Engineer: The target is a DUF1413 domain-containing protein from Aeromonas, possibly just one domain of it: MNMLNTAQIAQAQQLVDNMAKGTYTVKQIFGTSWANVPKKNLYGKCFKDAVMNGKINNIGFNTIKSNNHNVYDIK

The starting binder is a nanobody, numbered sequentially rather than by an antibody scheme: QVQLQESGGGLVQAGSSLRLACAATGSTYPIDFMGWYRQAPGKQRGMVAIITSGGVANYADSVKGRFTISRDNAKNTVYLQMNSLKPEDTATYYCHAERLYVDDDDDDDYDYWGQGTQVTVSS

Structure prediction before any mutation:
């Protein structure tokens, strides 16, 4: 898996749409749903790619924090 | 293990240009993201520009229109063209590379950082 499929994009978009404005990791965006994600490191990179390619609305890549977690801005 | 070699920093006057380069060596897998981060004294490290292997770039708002990131996938090298430099661009600039996790790799080895190159912009 090198890209999120259509169903994964729809799931991610729904989760982003339910978040308040702020700065979050992908784990924080997913909440309890994160437990069901297989291959979490691979998913995290594919999610970053989807954000950067504009496949998920109302979210942008912010930075990598000192703990090497990717952080996103939700608008 | 991926090793990053940065070049191109220096001391310049405001309004000048610099071009940073960072070559990644030692990877048998594609580098999915390459980019530049910067840290000024007393501040947290922040993203300047990042580029995907497909060439899609993302920029911090403070550098849009002045900085351009590009990459040469054959050389695993990322470049940052910095135009119209301002004193607030003064920082240590760090190259960063990311690749996807693979089952036989250590999780700690998918994010790589350069040693940093100093950019100083005098007014």
């Amino acid at each position: 898996m090198n890209m999120l499929n259509t169903a994964q994009i729809a799931q991610a978009q729904q989760l982003v749409d339910n978040m308040a404005k702020g700065t979050y990791t992908v784990k924080q965006i997913f909440g309890t749903s994160w437990a069901n994600v297989p291959k979490k490191n691979l998913y995290g990179k594919c999610f970053k790619d989807a954000v950067m390619n504009g496949k998920i609305n109302n979210i942008g890549f912010n930075t990598i924090k000192s703990n090497n977690h990717n952080v996103y801005d939700i608008k | 293990q991926v090793q990053l070699q940065e070049s191109g920093g220096g001391l310049v006057q405001a309004g000048s240009s610099l071009r940073l380069a960072c070559a990644a060596t030692g990877s048998t897998y594609p580098i999915d993201f390459m980019g530049w981060y910067r840290q000024a004294p007393g501040k947290q490290r922040g993203m300047v520009a990042i580029i995907t292997s497909g060439g899609v770039a993302n920029y911090a708002d403070s550098v849009k229109g002045r900085f351009t990131i590009s990459r040469d996938n054959a050389k695993n090298t990322v470049y940052l063209q910095m135009n119209s430099l301002k004193p607030e661009d003064t920082a240590t600039y760090y190259c960063h590379a990311e690749r996807l996790y693979v089952d036989d790799d250590d999780d700690d080895d998918y994010d790589y950082w350069g040693q940093g190159t100093q950019v100083t912009v005098s007014s």

Where does it sit?

Analyst: On a target surface combining helix residues Leu42, Lys45, Lys48, Asp49 and Met52 with strand residues Phe61, Thr63 and Ile64. The binder's Phe33, Ile50 and Thr52 gather around target Met52, its framework covers the strand, and its CDR3 acids Glu98 and Asp111 pair with target lysines. All structures and binding effects here are computed estimates that experiments would have to confirm.

Engineer: Take D111V, in CDR3. Asp111 forms a salt bridge with target Lys45.

Analyst: Predicted binding is reduced, and the mutant cannot be placed reliably on the target. A small nonpolar side chain probably offers nothing to replace the ion pair. The starting binder remains the working design.

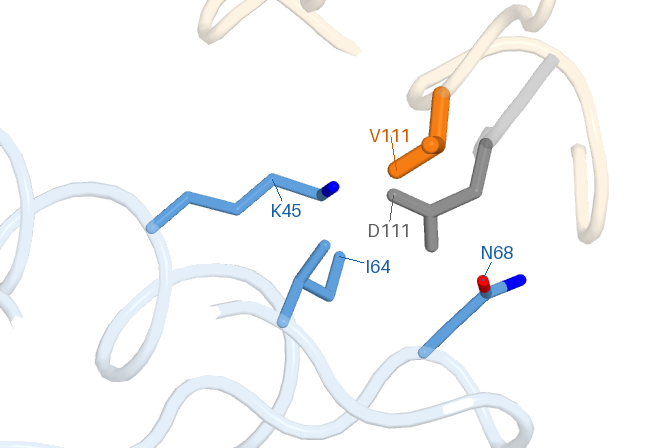
D111V beside target Lys45, Ile64 and Asn68, with the old side chain gray, the new one orange and target residues blue. In every panel, a dashed line is a polar contact in that particular model; the text follows the consensus of the predictions, so the two can differ.

Engineer: What about L100M? This CDR3 leucine rests against target Leu42 and Lys45.

Analyst: Predicted binding is improved, so the mutation is kept. Met100 lies against target Lys45 and Cys46, and binder Glu98 gains a hydrogen bond to target Asn70. The flexible, unbranched methionine may fit the helix more easily.

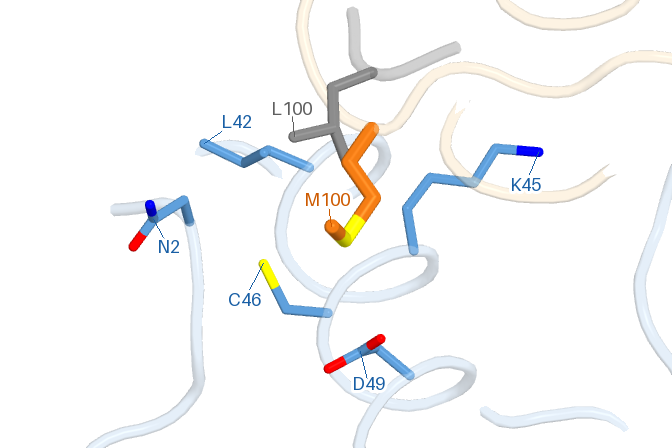
L100M with target Leu42, Lys45, Cys46 and Asp49.

Engineer: And D32V+D111Y? Asp32 in CDR1 has no steady partner, while Asp111 pairs with target Lys45 and touches Asn68.

Analyst: This gives stronger predicted binding and becomes the working design. Val32 reaches target Met1, and Tyr111 covers target Ile64 and Asn68 while hydrogen-bonding to Asn70. These contacts may outweigh the salt bridges lost to Lys45, though neither mutation can be credited alone.

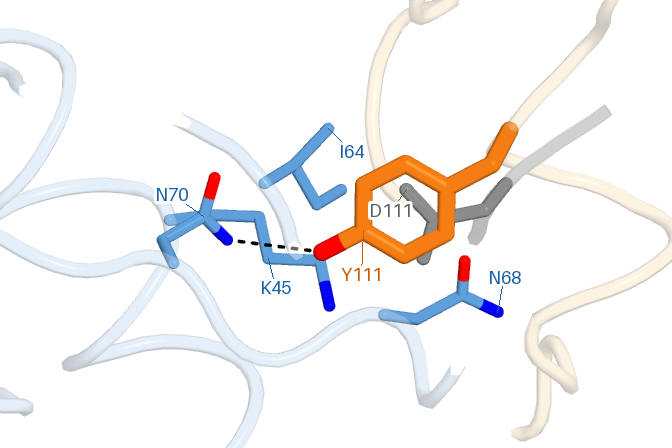
D111Y among target Lys45, Ile64, Asn68 and Asn70.

Engineer: Next is Y101N+Y111N, both in CDR3. Tyr101 leans on target Asn41, Leu42 and Lys45, and Tyr111 has the contacts you just described.

Analyst: The pair improves predicted binding and is carried forward. Asn101 touches target Leu42 and hydrogen-bonds to Lys45, and Asn111 stays against Asn68. Binder Arg45 and Asp107 gain hydrogen bonds to target Lys65 and Asn41, respectively. Smaller polar side chains may let the loop settle differently.

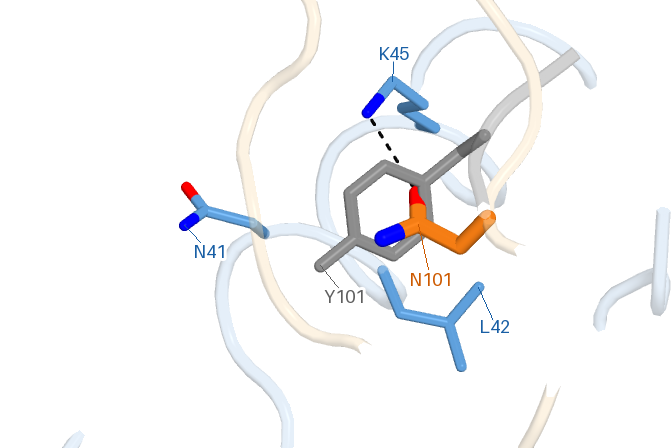
Y101N next to target Asn41, Leu42 and Lys45.

Engineer: How does A57V+D104N fare? Ala57 in CDR2 grazes target Met52, and the backbone of Asp104 in CDR3 hydrogen-bonds to target Lys39.

Analyst: Predicted binding is much weaker, so both are discarded. Val57 still only grazes Met52, and Asn104 has no lasting contact. Binder Asp107 and Asp109 also lose backbone hydrogen bonds, suggesting that the acidic loop shifts.

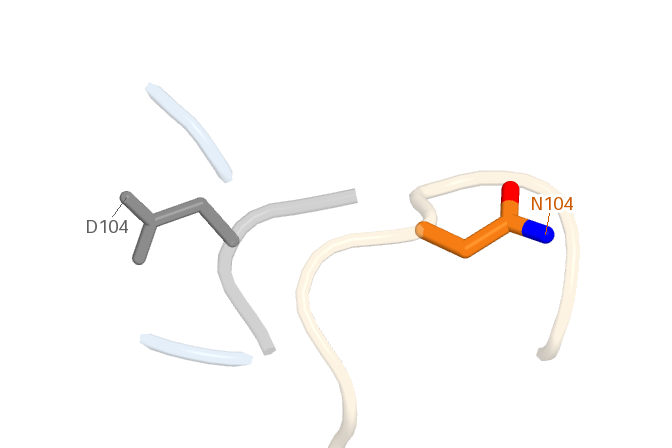
D104N with the old binder superposed on the new pose and no target residue close enough to draw.

Engineer: Consider F33W+D109N. Phe33 in CDR1 lies across target Lys45, Lys48 and Asp49, and the backbone of Asp109 in CDR3 hydrogen-bonds to that Lys45.

Analyst: Predicted binding is sharply reduced, and the working design stands. Trp33 trades target Lys45 for Met52, Asn109 comes away from the target, and binder Asn101 loses its hydrogen bond. Either mutation could be loosening the hold around Lys45.

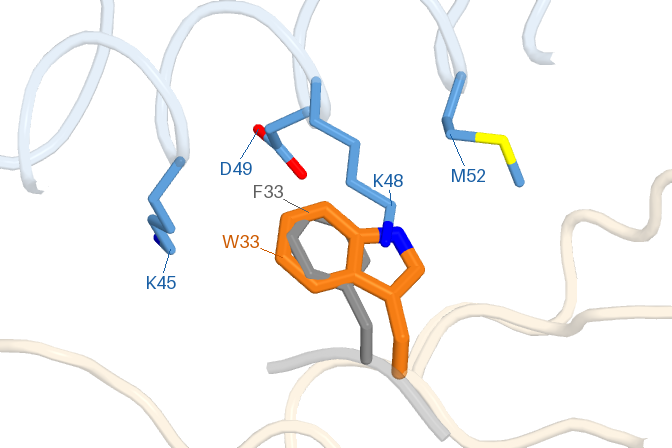
F33W facing target Lys45, Lys48, Asp49 and Met52.

Engineer: Then F33D+D104I+D107L+D109T. Phe33, Asp104 and Asp109 start as before, and Asp107 hydrogen-bonds to the backbone of target Lys40, Asn41 and Leu42.

Analyst: The mutant has far weaker predicted binding and no dependable placement, so it is dropped. Position 33 now puts an acid near target Asp49, while CDR3 loses acids that face a lysine-rich surface. Both could hurt, but their effects cannot be separated.

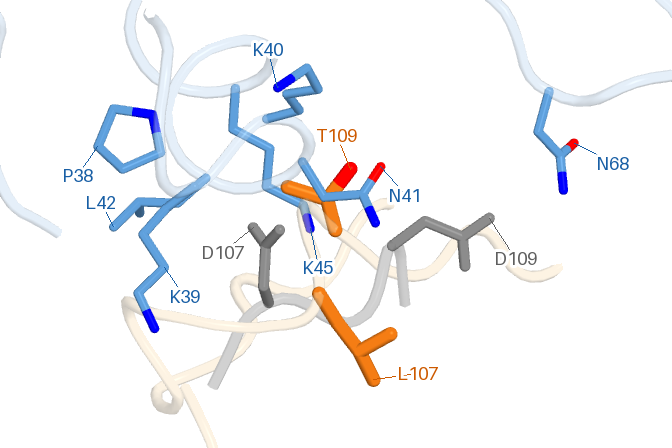
D107L and D109T, laid onto the earlier design's pose, near target Lys39, Lys40, Asn41, Leu42, Lys45 and Asn68.

Engineer: What of A57T+N58V+M100R+D109E? In CDR2, Ala57 and Asn58 touch target Met52, and Asn58 also hydrogen-bonds to the backbone of target Phe61. Met100 now rests on target Met1, and Asp109 bonds to Lys45.

Analyst: There is a large reduction in predicted binding, and none is kept. Val58 stays on Met52, but Thr57 and Arg100 have no steady partners, and Glu109 only brushes target Asn68. Arginine may be unwelcome so near the target's lysines, though it is not tested alone.

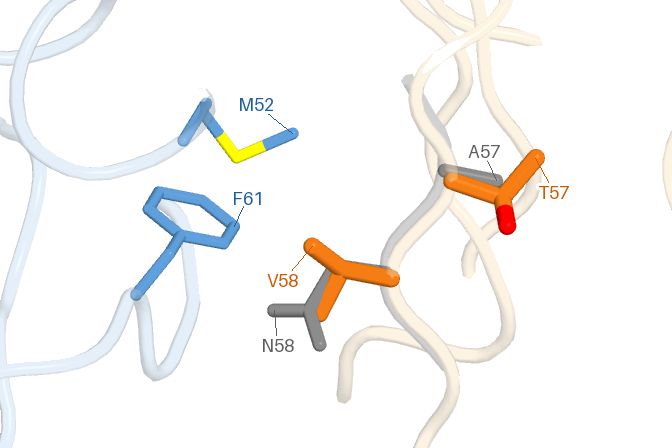
N58V and A57T beside target Met52 and Phe61.

Engineer: Now N58V+M100Q+D107L+Y110Q. Asn58 and Met100 start as just described, Asp107 holds the backbone of target residues 40 to 42, and Tyr110 in CDR3 skims target Lys45.

Analyst: Predicted binding is stronger, making this the working design. Val58 keeps contact with target Met52 and Gln100 with Met1, while Leu107 and Gln110 only skim Asn41 and Lys45, respectively. Binder Asp106 takes over the backbone bonds that Asp107 made, which probably makes that replacement tolerable. The source of the gain is unclear.

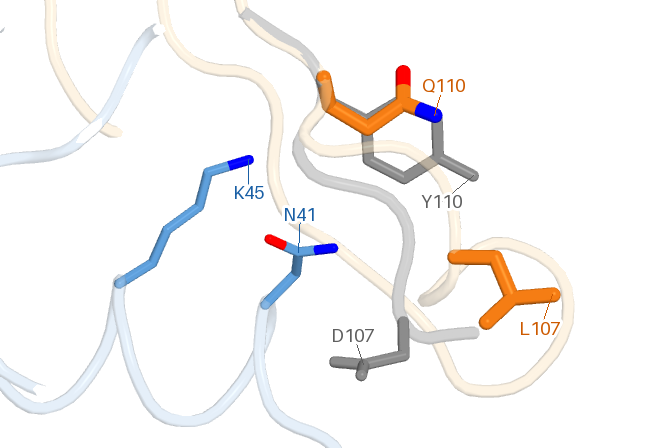
D107L and Y110Q near target Asn41 and Lys45, with the old binder superposed on the new pose.

Engineer: What does D106W+N111Y do? Asp106 has those backbone bonds and touches target Lys39, while Asn111 sits against target Asn68.

Analyst: It greatly weakens predicted binding and is set aside. Tyr111 adds contact with target Ile64, but Trp106 makes only slight contact with Asn41. Tyrosine at 111 was part of an earlier gain, so the likelier cause is losing Asp106. Its carboxylate suits the exposed backbone NH groups at the start of a helix, as tryptophan does not.

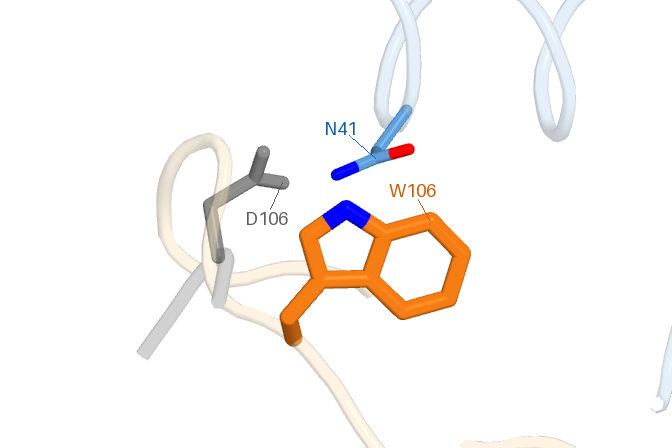
D106W near target Asn41, with the old binder superposed on the new pose.

Engineer: And F33Q+N101Y? Phe33 spans target Lys45, Lys48, Asp49 and Met52. Asn101 touches target Asn41 and Leu42 and hydrogen-bonds to Lys45.

Analyst: Predicted binding ends up far weaker, so neither is adopted. Gln33 has only a hydrogen bond to target Lys48, and Tyr101 touches the same residues as before without bonding to Lys45. Giving up the broad phenyl contact plausibly costs much, but the tyrosine may contribute.

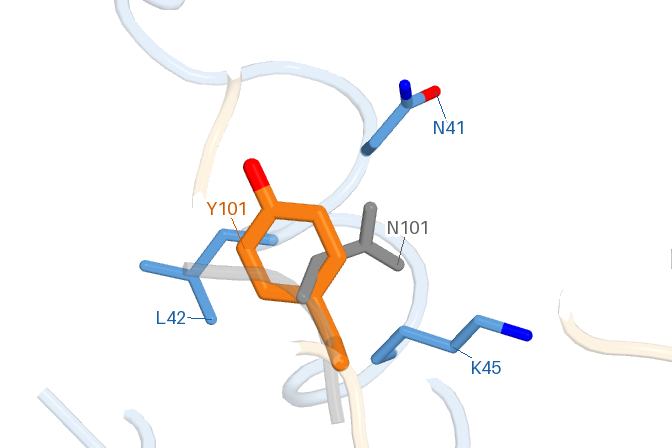
N101Y against target Asn41, Leu42 and Lys45.

Engineer: Take F33W+I50V+T52R+R99L. Phe33 spans the helix, and in CDR2 Ile50 touches target Met52 and Phe61, while Thr52 touches Met52. The backbone of Arg99 in CDR3 hydrogen-bonds to target Lys45.

Analyst: The set strongly reduces predicted binding and is not retained. Arg52 forms a salt bridge with target Asp49, and Leu99 preserves the backbone bond. However, Trp33 and Val50 touch only Met52. The new ion pair apparently cannot make up for the poorer packing.

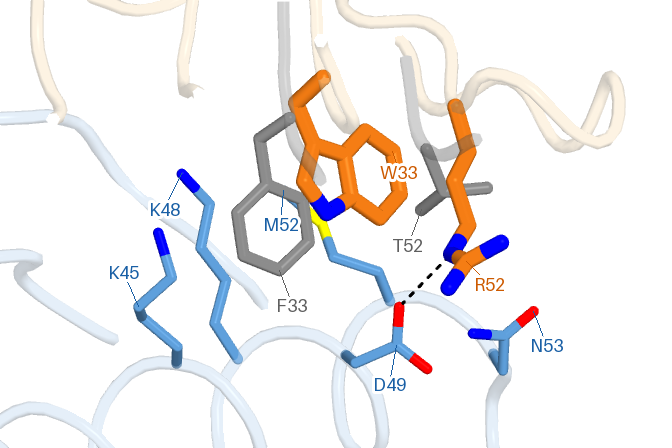
F33W and T52R around target Lys45, Lys48, Asp49, Met52 and Asn53.

Engineer: Next, E98S+D106G. Glu98 lies along target Lys45 and forms a salt bridge with Lys48, and Asp106 caps the target helix.

Analyst: Much weaker binding is predicted, with no trustworthy arrangement of the complex, so the working design is unchanged. Removing both carboxylates probably frees CDR3 at separate attachment points, though their shares are unknown.

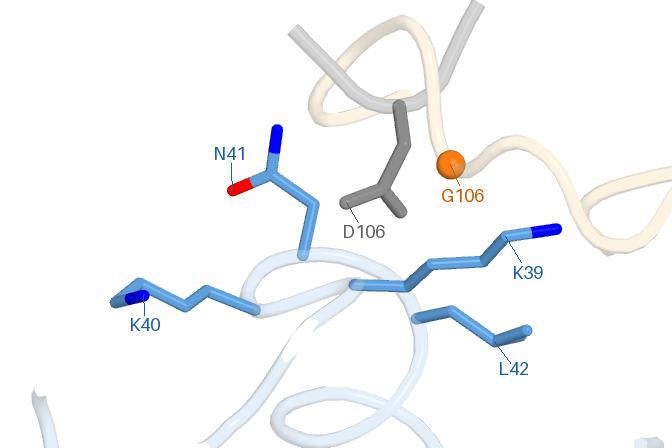
D106G beside target Lys39, Lys40, Asn41 and Leu42.

Engineer: How about T52H alone? Binder Thr52 sits against target Met52.

Analyst: Predicted binding is greatly reduced, and threonine stays. His52 leaves the methionine and only brushes target Asp49 and Asn53, while binder Val32 and Gln100 lose target Met1. Arginine here also left Met52, so the position seems to need a compact side chain.

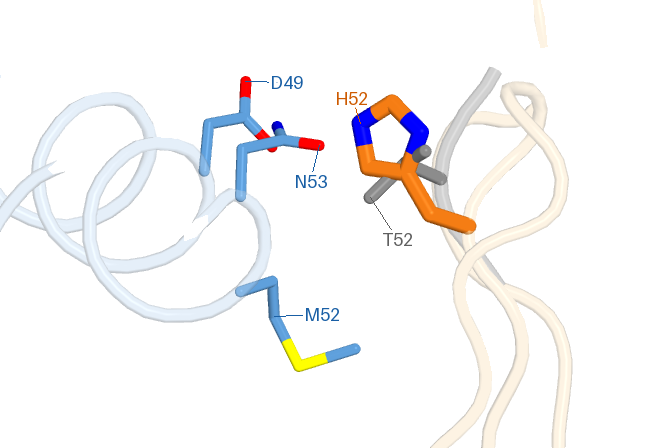
T52H with target Asp49, Met52 and Asn53.

Engineer: Then F33Y+I51P+D106I+N111D. Phe33 spans the target helix, Ile51 in CDR2 grazes target Met52, Asp106 caps the helix, and Asn111 meets target Asn68.

Analyst: This mutant is rejected, with far weaker predicted binding and no reliable pose. Isoleucine cannot accept the capping hydrogen bonds, and proline may distort the strand leading into CDR2. The effects of Tyr33 and Asp111 cannot be picked out.

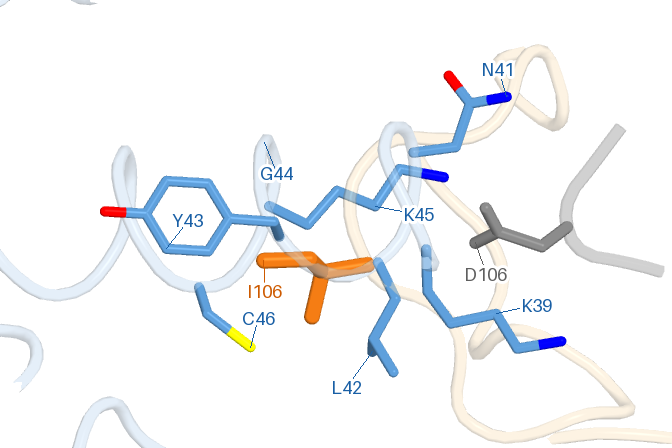
D106I, laid onto the earlier design's pose, near target Lys39, Asn41, Leu42 and Lys45.

Engineer: And N111G, where the asparagine rests on target Asn68?

Analyst: Predicted binding is much reduced, so asparagine is retained. Gly111 has no steady contact, and binder Asn101 and Asp103 lose their packing around target Lys39, Asn41 and Leu42. Glycine may loosen the whole loop as well as removing a local contact.

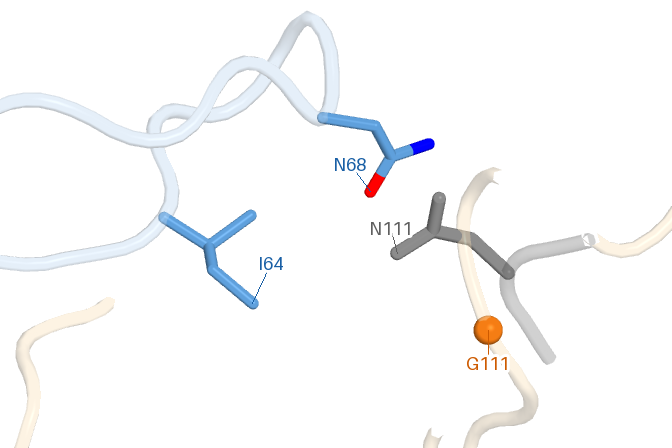
N111G beside target Ile64 and Asn68.

Engineer: Which design is best overall?

Analyst: The one carrying D32V+N58V+L100Q+Y101N+D107L+Y110Q+D111N relative to the start. Its predicted binding is far stronger, and its interface is modelled with confidence: QVQLQESGGGLVQAGSSLRLACAATGSTYPIVFMGWYRQAPGKQRGMVAIITSGGVAVYADSVKGRFTISRDNAKNTVYLQMNSLKPEDTATYYCHAERQNVDDDDLDDQNYWGQGTQVTVSS

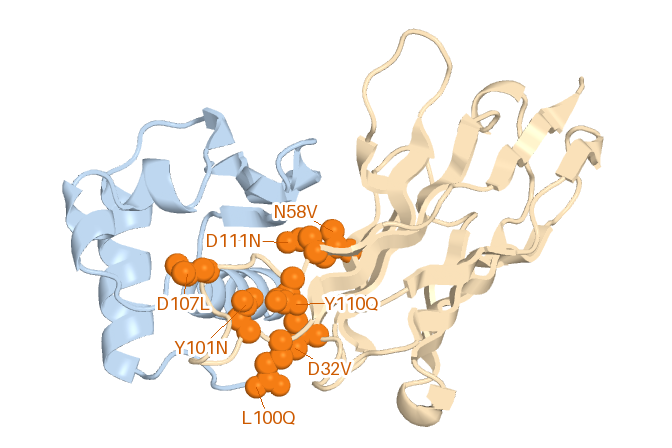
The final complex, with the target pale blue, the binder pale orange and side chains that differ from the start as orange spheres.

Engineer: So what does this target want from a binder?

Analyst: The predictions favor close packing around target Met52, supplied by binder Phe33, Ile50, a compact Thr52 and Val58. The framework's Tyr37, Met47 and Trp113 cover target Phe61, Thr63 and Ile64, though those binder positions go untested.

In CDR3, they favor acids in specific places: Glu98 against target Lys48, an aspartate at 106 or 107 capping target residues 40 to 42, and Asp109 near Lys45 and Asn68. Small amides suit binder positions 101 and 111, and an uncharged, flexible side chain at 100 joins Val32 on target Met1.

The clearest things to avoid are histidine at binder position 52 and glycine or valine at 111, each unfavorable alone. Evidence from combined mutations also argues against replacing Phe33, putting arginine at 52 or 100, or removing the capping aspartate without a neighbor to take its place.